# Substitutions in a minibinder against a Leptospirillum hydrolase

The starting design was a 66-residue helical minibinder, resting its first and third helices against a putative haloacid dehalogenase-like hydrolase from Leptospirillum ferrooxidans. The structures were all computed, and every verdict on binding is a prediction drawn from them, not a measurement.

Target sequence: MSDKWVILCDFDGTITFDETFVAILTRFAPVLASELIPQMYDLTLTLKEGVRRIMESIESVHYPEMLEMISAAPIRKGFFEMLGGLAACHIPFLIVTGGVSEFVRAALKGVPEGVSSIYGMTVDHSGPFLKISSNLESESELVAKVRLLDQFPGSRFICIGDSVTDLQLALRCDIVFSRGRLSSYLEDRKIDFFPFENFFDIARILDRIICQPSLEIS

Starting binder: QQFSPRLVRYLYRVLFRIRDGLLSREEQRAEFARIERILAQNRERFAQDPVFRRIEAFFARVRASR

Modelled complex:
Amino acid sequence: MSDKWVILCDFDGTITFDETFVAILTRFAPVLASELIPQMYDLTLTLKEGVRRIMESIESVHYPEMLEMISAAPIRKGFFEMLGGLAACHIPFLIVTGGVSEFVRAALKGVPEGVSSIYGMTVDHSGPFLKISSNLESESELVAKVRLLDQFPGSRFICIGDSVTDLQLALRCDIVFSRGRLSSYLEDRKIDFFPFENFFDIARILDRIICQPSLEIS
Amino acid sequence: QQFSPRLVRYLYRVLFRIRDGLLSREEQRAEFARIERILAQNRERFAQDPVFRRIEAFFARVRASR
Repeated sequence: MSDKWVILCDFDGTITFDETFVAILTRFAPVLASELIPQMYDLTLTLKEGVRRIMESIESVHYPEMLEMISAAPIRKGFFEMLGGLAACHIPFLIVTGGVSEFVRAALKGVPEGVSSIYGMTVDHSGPFLKISSNLESESELVAKVRLLDQFPGSRFICIGDSVTDLQLALRCDIVFSRGRLSSYLEDRKIDFFPFENFFDIARILDRIICQPSLEIS
Repeated sequence: QQFSPRLVRYLYRVLFRIRDGLLSREEQRAEFARIERILAQNRERFAQDPVFRRIEAFFARVRASR
């Protein structure tokens, strides 16, 4: 059996420098966001219900401005450089967001070489208000990241993430790169991970674990 | 100092296979002995390498769970 690596990477707060989806929800639905986001954090409202209520309260006329806002989001340093190396190694790199897949494409100016797939909600903005849907829905989440692992039987998994919503995925992955609150959860559980501040930190470790060293120039 | 990437990949590959029950008991015992030798030979030189430390911790957990 050969090692087949698959990388699953969060978007907001991981690829983007800041929590960009929360910023969008707050900008375009400030009253509902201020009311419902704390309830999602304290688990009295599911992410599925809370995100749907906030998103579907937004008039479709605002969708172009939401895309413009995400297009300006700062990207964490080293991301595109890491992707270039992963493409050369033929390692699948999946972006999995609890937000909108089109927001990922807007922020990255399309689908960069090295990104195999983007998973997230789909937005229908043809009616007066936004309507969201997802192919990875669970009872409590619009995008249940762990469901993607079943699509890659026999593979080894790498998680890159920063929040509590990445915890269940991280628990199922063979190697974890973590920053932010996710690191605290993993430390509390005595689970090993590689800390990172940017994607240069990640690429340096990946070069040793899954990619060929530079000495293989041939 | 950086522990050899070739050895890193070998050690992860074997440790994952042992963890997942893909080796016979005899194969597992042989690989444990080989892993112990590799780690012992390199520990003093690479004690501060975070990848080396993580492999040592992983090996300890796999061995304890066997």

Helix 1 ran from the target's Arg208 and Ile209 to its Trp5, Arg156 and Asp174, while helix 3 covered target Asp192 through Phe194. Each candidate was compared with the baseline, the best design up to that point.

## Gln2Trp and Arg54Asn

Binder Gln2 lay against target Arg208, while Arg54 touched target Asp192 and Phe194 and hydrogen-bonded to the Phe193 backbone. With both substitutions applied, predicted binding was roughly maintained, and the baseline stood.

Trp2 still met Arg208, but Asn54 reached only Phe194, and binder Arg9 lost its contacts. The contacts don't explain why this cost so little.

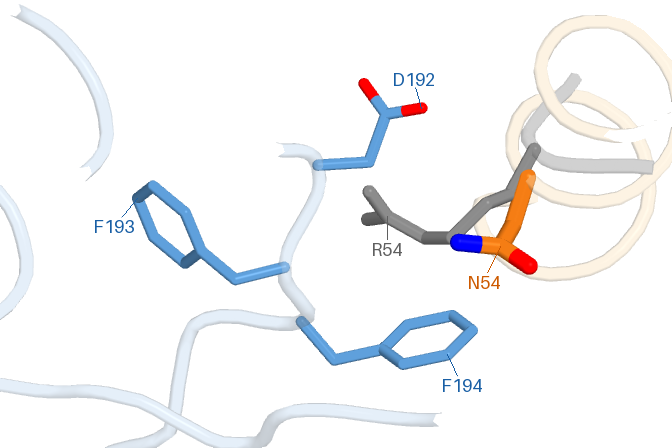
Arg54Asn near target Asp192, Phe193 and Phe194, with the old side chain gray, the new one orange and target residues blue. In every panel, a dashed line is a polar contact in that particular model; the description keeps to bonds found in a majority of the models.

## Arg9Ile

Binder Arg9 rested on target Ile209 and hydrogen-bonded to the Cys211 backbone. The model suggested that Arg9Ile left affinity far lower, so it was dropped.

No reliable pose emerged. A short, branched hydrocarbon presumably could not replace arginine's reach and hydrogen-bond donors.

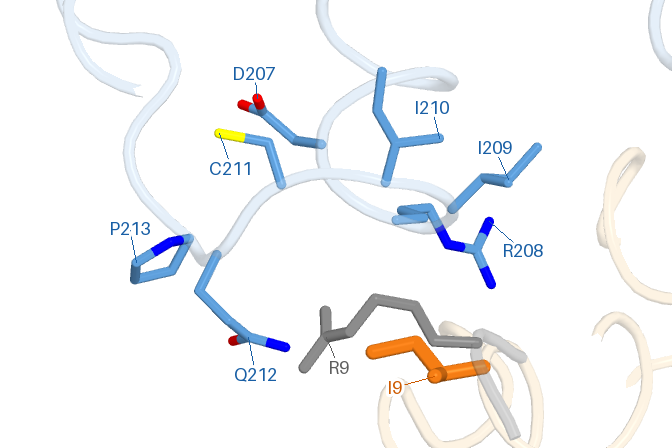
Arg9Ile beside target Asp207 through Pro213.

## Arg9Glu, Arg54Lys and Ala57Pro

Binder Arg9 and Arg54 held the contacts described above, and Ala57 grazed target Asp192. I'd call this set a heavy predicted loser, and it was discarded.

The binder could not be placed confidently. Glutamate cannot donate hydrogen bonds to backbone carbonyls, and proline may have disrupted helix 3, but the effects were not separated.

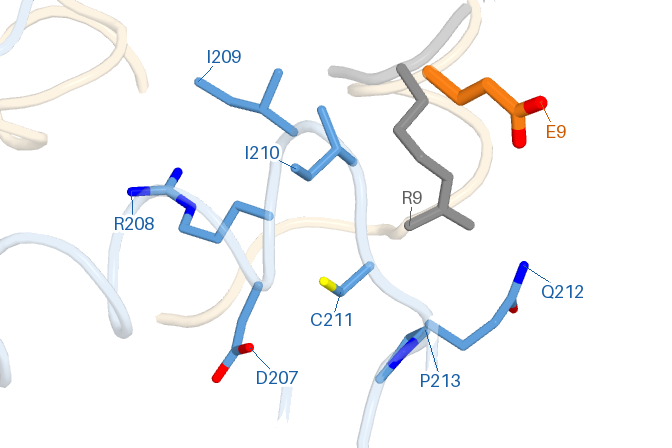
Arg9Glu laid onto the earlier design's pose, beside target Asp207 through Pro213.

## Pro50Gly

Binder Pro50, at the start of helix 3, only brushed target Phe194. Changing it to glycine tightened the modelled grip and set a new baseline.

Gly50 made no lasting contact, and binder Arg61 lost its salt bridge to target Asp192, so the contacts don't account for the gain.

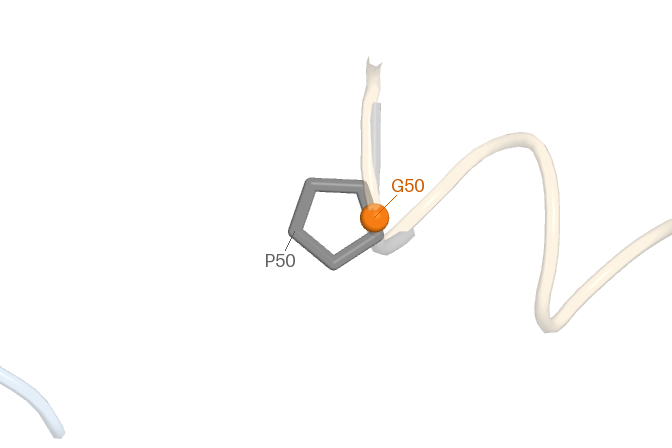
Pro50Gly, with no target residue close enough to draw.

## Phe16Met and Arg54His

Binder Phe16 sat against target Trp5, Arg156 and Asp174, and Arg54 now also formed a salt bridge with target Asp192. With both substitutions in place, predicted binding fell, so neither was kept.

Met16 kept the same neighbours. His54 still touched Asp192 and Phe194 but lost the salt bridge and backbone hydrogen bond. Binder Arg61 regained its bridge, while Pro5 left target Arg208. Either the missing ring at 16 or the shorter reach at 54 could have been responsible.

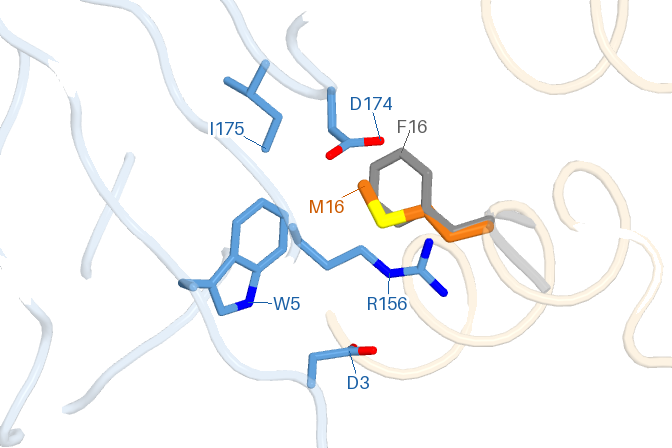
Phe16Met among target Trp5, Arg156, Asp174 and Ile175.

## Pro5Met, Arg19Phe and Asp20Leu

Binder Pro5 touched target Arg208. Arg19 paired with target Asp174, despite the like charge of nearby Arg156, and Asp20 paired with that arginine. With these substitutions, computed binding weakened sharply, and the baseline stayed.

No trustworthy pose remained. Replacing two salt-bridging residues with hydrophobic ones plausibly left target charges unpartnered, though Met5 may have contributed.

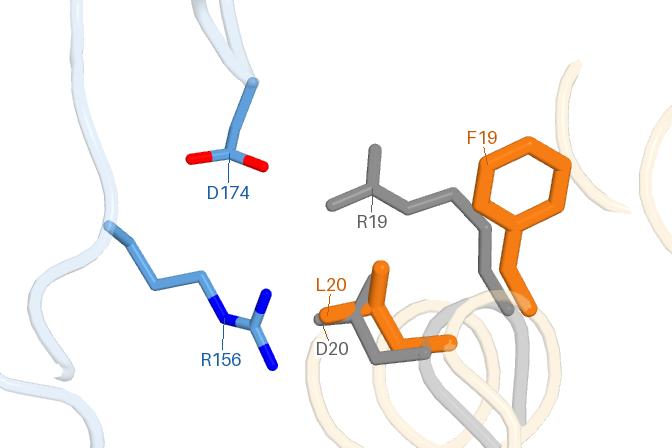
Arg19Phe and Asp20Leu laid onto the earlier design's pose, near target Arg156 and Asp174.

## Pro5Arg, Gly50Pro and Arg61Glu

Binder Pro5 leaned on target Arg208, Gly50 had no steady partner, and Arg61 skimmed target Asp192. With this trio applied, predicted binding was reduced, and it was set aside.

Arg5 gained a salt bridge to target Asp207 and touched Arg208 and Gln212. However, Glu61 put negative charge beside Asp192, Pro50 undid the earlier gain, and binder Arg54 lost its backbone hydrogen bond. Together these probably outweighed the new bridge.

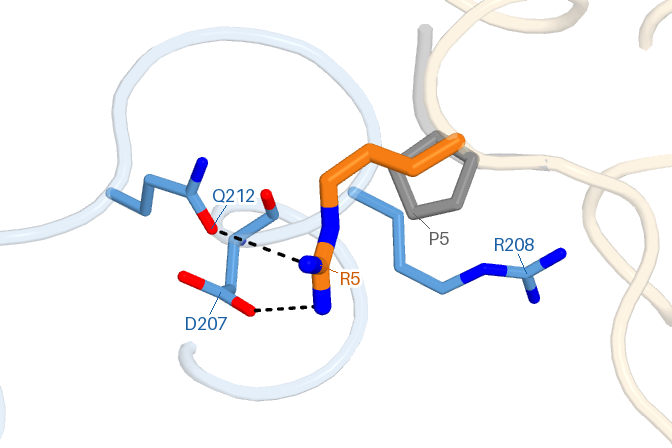
Pro5Arg near target Asp207, Arg208 and Gln212.

## Gln2Asn, Gly50Glu and Ala57Ser

Binder Gln2 touched and hydrogen-bonded to target Arg208, while Gly50 and Ala57 had no steady contacts. The model put affinity higher than before, and all three substitutions entered the baseline.

Asn2 kept only the packing, Ser57 found no partner, and binder Pro5 and Arg54 each lost a packing contact. Glu50 reached target Phe194 and, as a better helix former than glycine, may have steadied helix 3, but its share was not isolated.

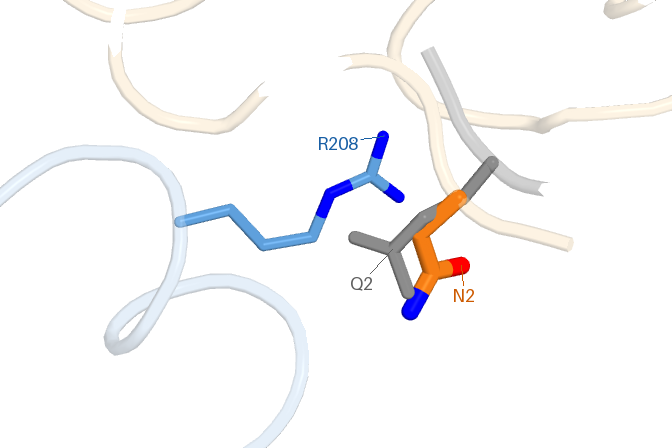
Gln2Asn beside target Arg208.

## Arg9Met

In this baseline, binder Arg9 simply lay against target Ile209. I'd call Arg9Met a large predicted loss, and arginine stayed.

Met9 touched Ile209 too, so the contacts alone don't explain it. Like isoleucine and glutamate, methionine lacks arginine's positive, hydrogen-bonding tip, which I'd infer mattered here.

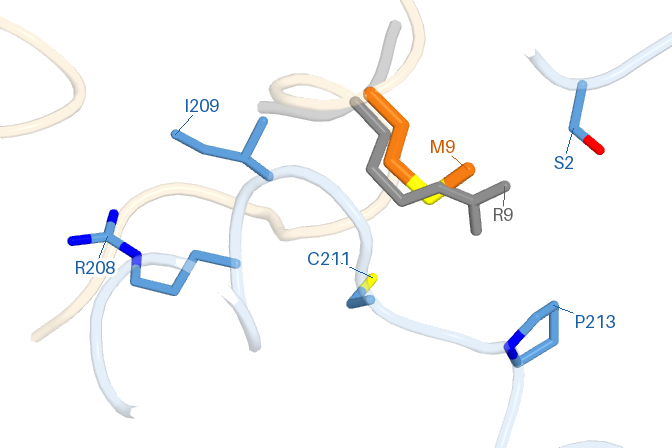
Arg9Met near target Arg208, Ile209, Cys211 and Pro213.

## Asn2Arg

Binder Asn2 rested on target Arg208. Changing it to arginine kept the modelled grip about as it was, and the baseline was retained.

Arg2 packed there despite the like charge, while binder Pro5 and Val51 gained contacts with target Arg208 and Phe194, respectively. The loop may be mobile enough to tolerate varied side chains.

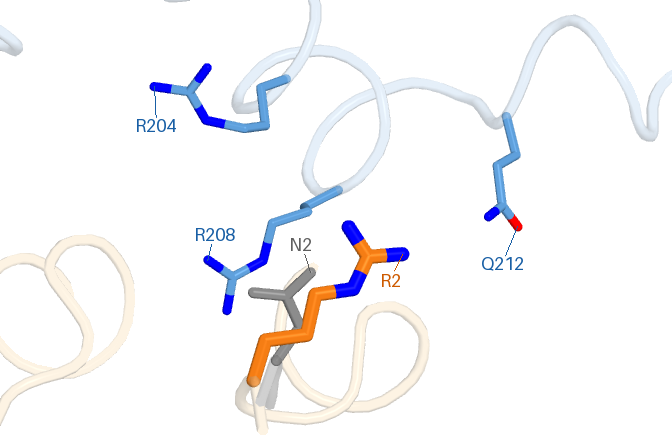
Asn2Arg near target Arg204, Arg208 and Gln212.

## Phe16Gln

Binder Phe16 still covered target Trp5, Arg156 and Asp174. With glutamine in place, predicted binding fell steeply, and the substitution was rejected.

There was no dependable pose. A polar amide likely could not supply the broad nonpolar surface that the ring offered Trp5 and Arg156.

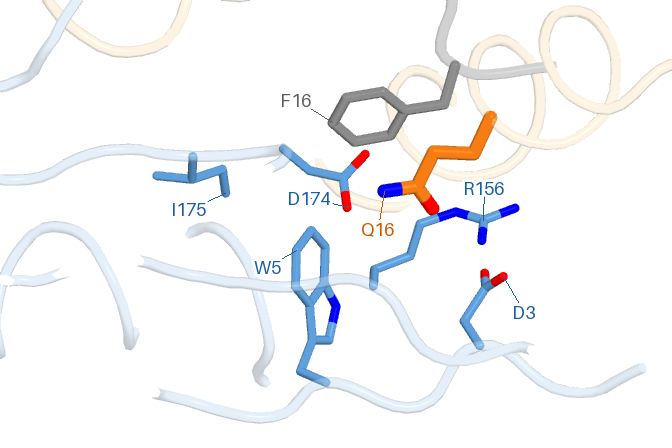
Phe16Gln among target Trp5, Arg156, Asp174 and Ile175.

## Phe32Leu, Arg54Tyr and Phe58Tyr

Binder Phe32 and Phe58 had no steady target contacts, while Arg54 engaged target Asp192 through Phe194. With these three, computed binding weakened greatly, and none was adopted.

Yet Tyr54 touched target Ile175 and Asp192 through Phe194, and hydrogen-bonded to the Asp174 and Val176 backbones. Binder Glu50 also gained a bridge to target Arg204. Leu32 made no contact and Tyr58 only grazed target Asp174, so perhaps replacing the phenylalanines disturbed the binder's own packing.

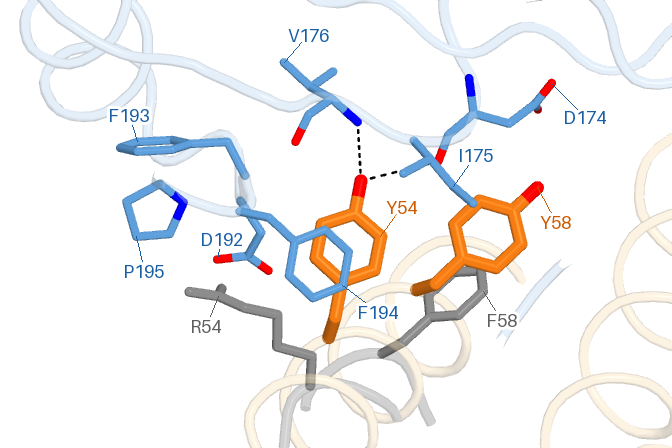
Arg54Tyr and Phe58Tyr near target Asp174 through Val176 and Asp192 through Pro195.

## Arg34Glu and Arg54Tyr

Binder Arg34 had no steady target partner, and Arg54 had its salt bridge and backbone hydrogen bond. With this pair applied, binding was predicted to decline, leaving the baseline unchanged.

Tyr54 traded those polar links for packing across target Asp192 through Phe194, and binder Ser57 hydrogen-bonded to Asp192. Glu34 touched nothing on the target. Either that trade or the charge reversal in helix 2 might have been costly.

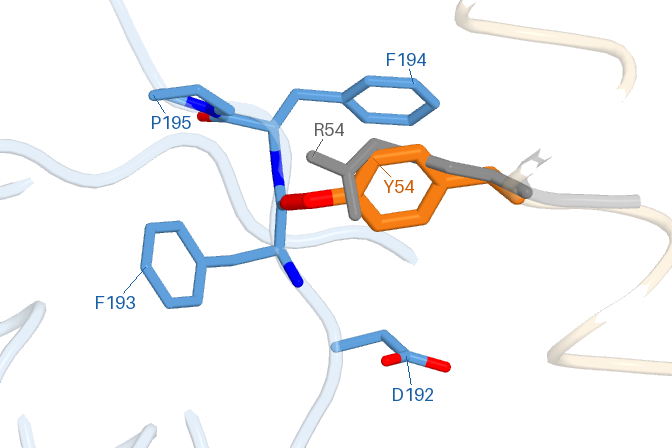
Arg54Tyr against target Asp192 through Pro195.

## Arg25Leu

Binder Arg25, in helix 2, made no lasting target contact. The model left affinity about where it was, and the substitution was not kept.

Leu25 was equally uninvolved, which probably explains the indifference.

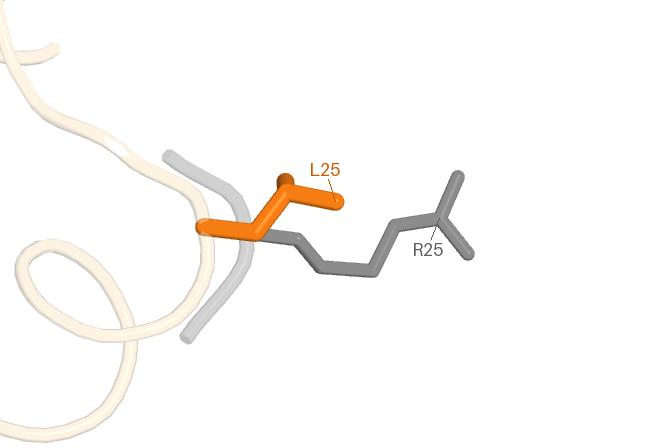
Arg25Leu, with no target residue near enough to show.

## Tyr12Leu and Arg54Tyr

Binder Tyr12 lay on target Ile209, and Arg54 still held target Asp192 through Phe194. I'd call this pair a predicted winner, and it became the baseline.

Leu12 kept the Ile209 contact, though binder Val8 lost its own. Tyr54 spread across target Ile175 and Asp192 through Phe194. Binder Glu50 gained target Arg204 and Ile205, and Ser57 hydrogen-bonded to Asp192. Since Tyr54 had also appeared in two losing candidates, its value may depend on context. Perhaps the smaller Leu12 let it settle, but neither was tested alone.

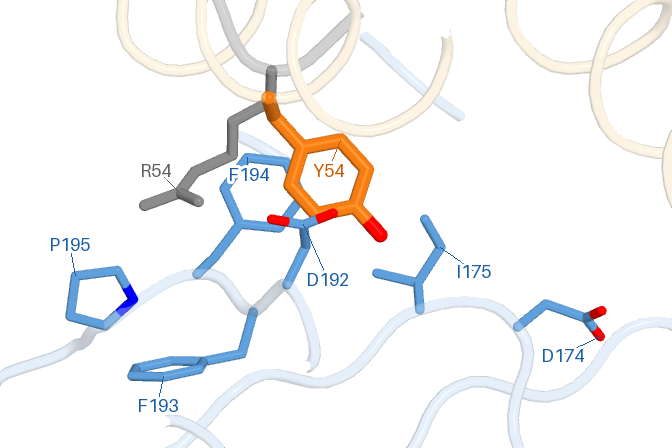
Arg54Tyr near target Asp174, Ile175 and Asp192 through Pro195.

## Ser4Pro and Gln48Glu

Binder Ser4 and Gln48 sat in loops without steady target contacts. Altering both kept the modelled grip essentially unchanged, so the baseline stood.

Neither new residue engaged the target, which likely explains the result.

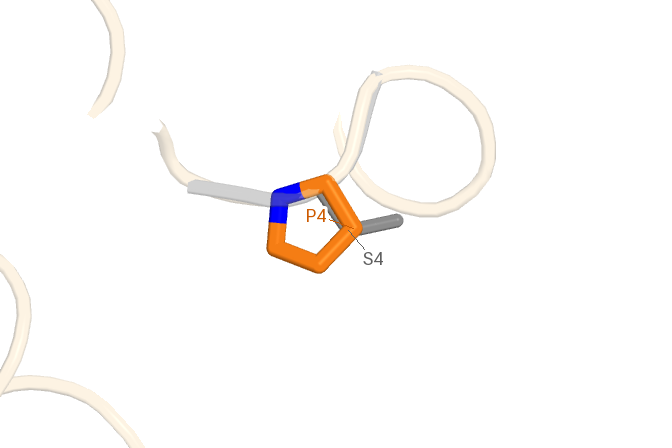
Ser4Pro, with no target residue within drawing distance.

## The resulting design and what the predictions favor

The best design carried Gln2Asn, Tyr12Leu, Pro50Glu (by way of glycine), Arg54Tyr and Ala57Ser. It was predicted to bind far better than the start, with a confidently modelled interface.

Final binder: QNFSPRLVRYLLRVLFRIRDGLLSREEQRAEFARIERILAQNRERFAQDEVFRYIESFFARVRASR

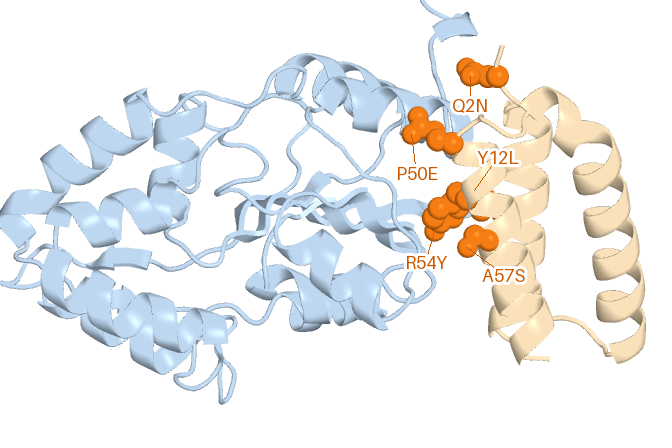
The whole final complex, with the target pale blue, the binder pale orange and side chains that differ from the start as orange spheres.

On helix 1, the predictions favored arginine at binder position 9, which finally hydrogen-bonded to the backbone of target Asp207 and Arg208, and phenylalanine at 16, against target Trp5, Arg156, Asp174 and Ile175. These had the clearest support from single substitutions. The best model also placed nonpolar Leu12 on target Ile209 and paired binder Arg19 and Asp20 with target Asp174 and Arg156.

Around helix 3, the favored arrangement had acidic Asp49 and Glu50 facing target Arg208 and Arg204, with nonpolar Val51 on target Phe194, Ile205 and Arg208. Aromatic Tyr54, alongside Leu12, covered target Ile175 and Asp192 through Phe194, while binder Ser57 and Arg61 supplied a hydrogen bond and a positive charge to target Asp192.

Binder positions 2, 4, 25 and 48 looked tolerant. The predictions argued against replacing Arg9, making position 16 polar or keeping proline at 50. Less certainly, since these came in combinations, they disfavored hydrophobic residues at 19 and 20, proline at 57, an acid at 61, and replacing Phe32 and Phe58.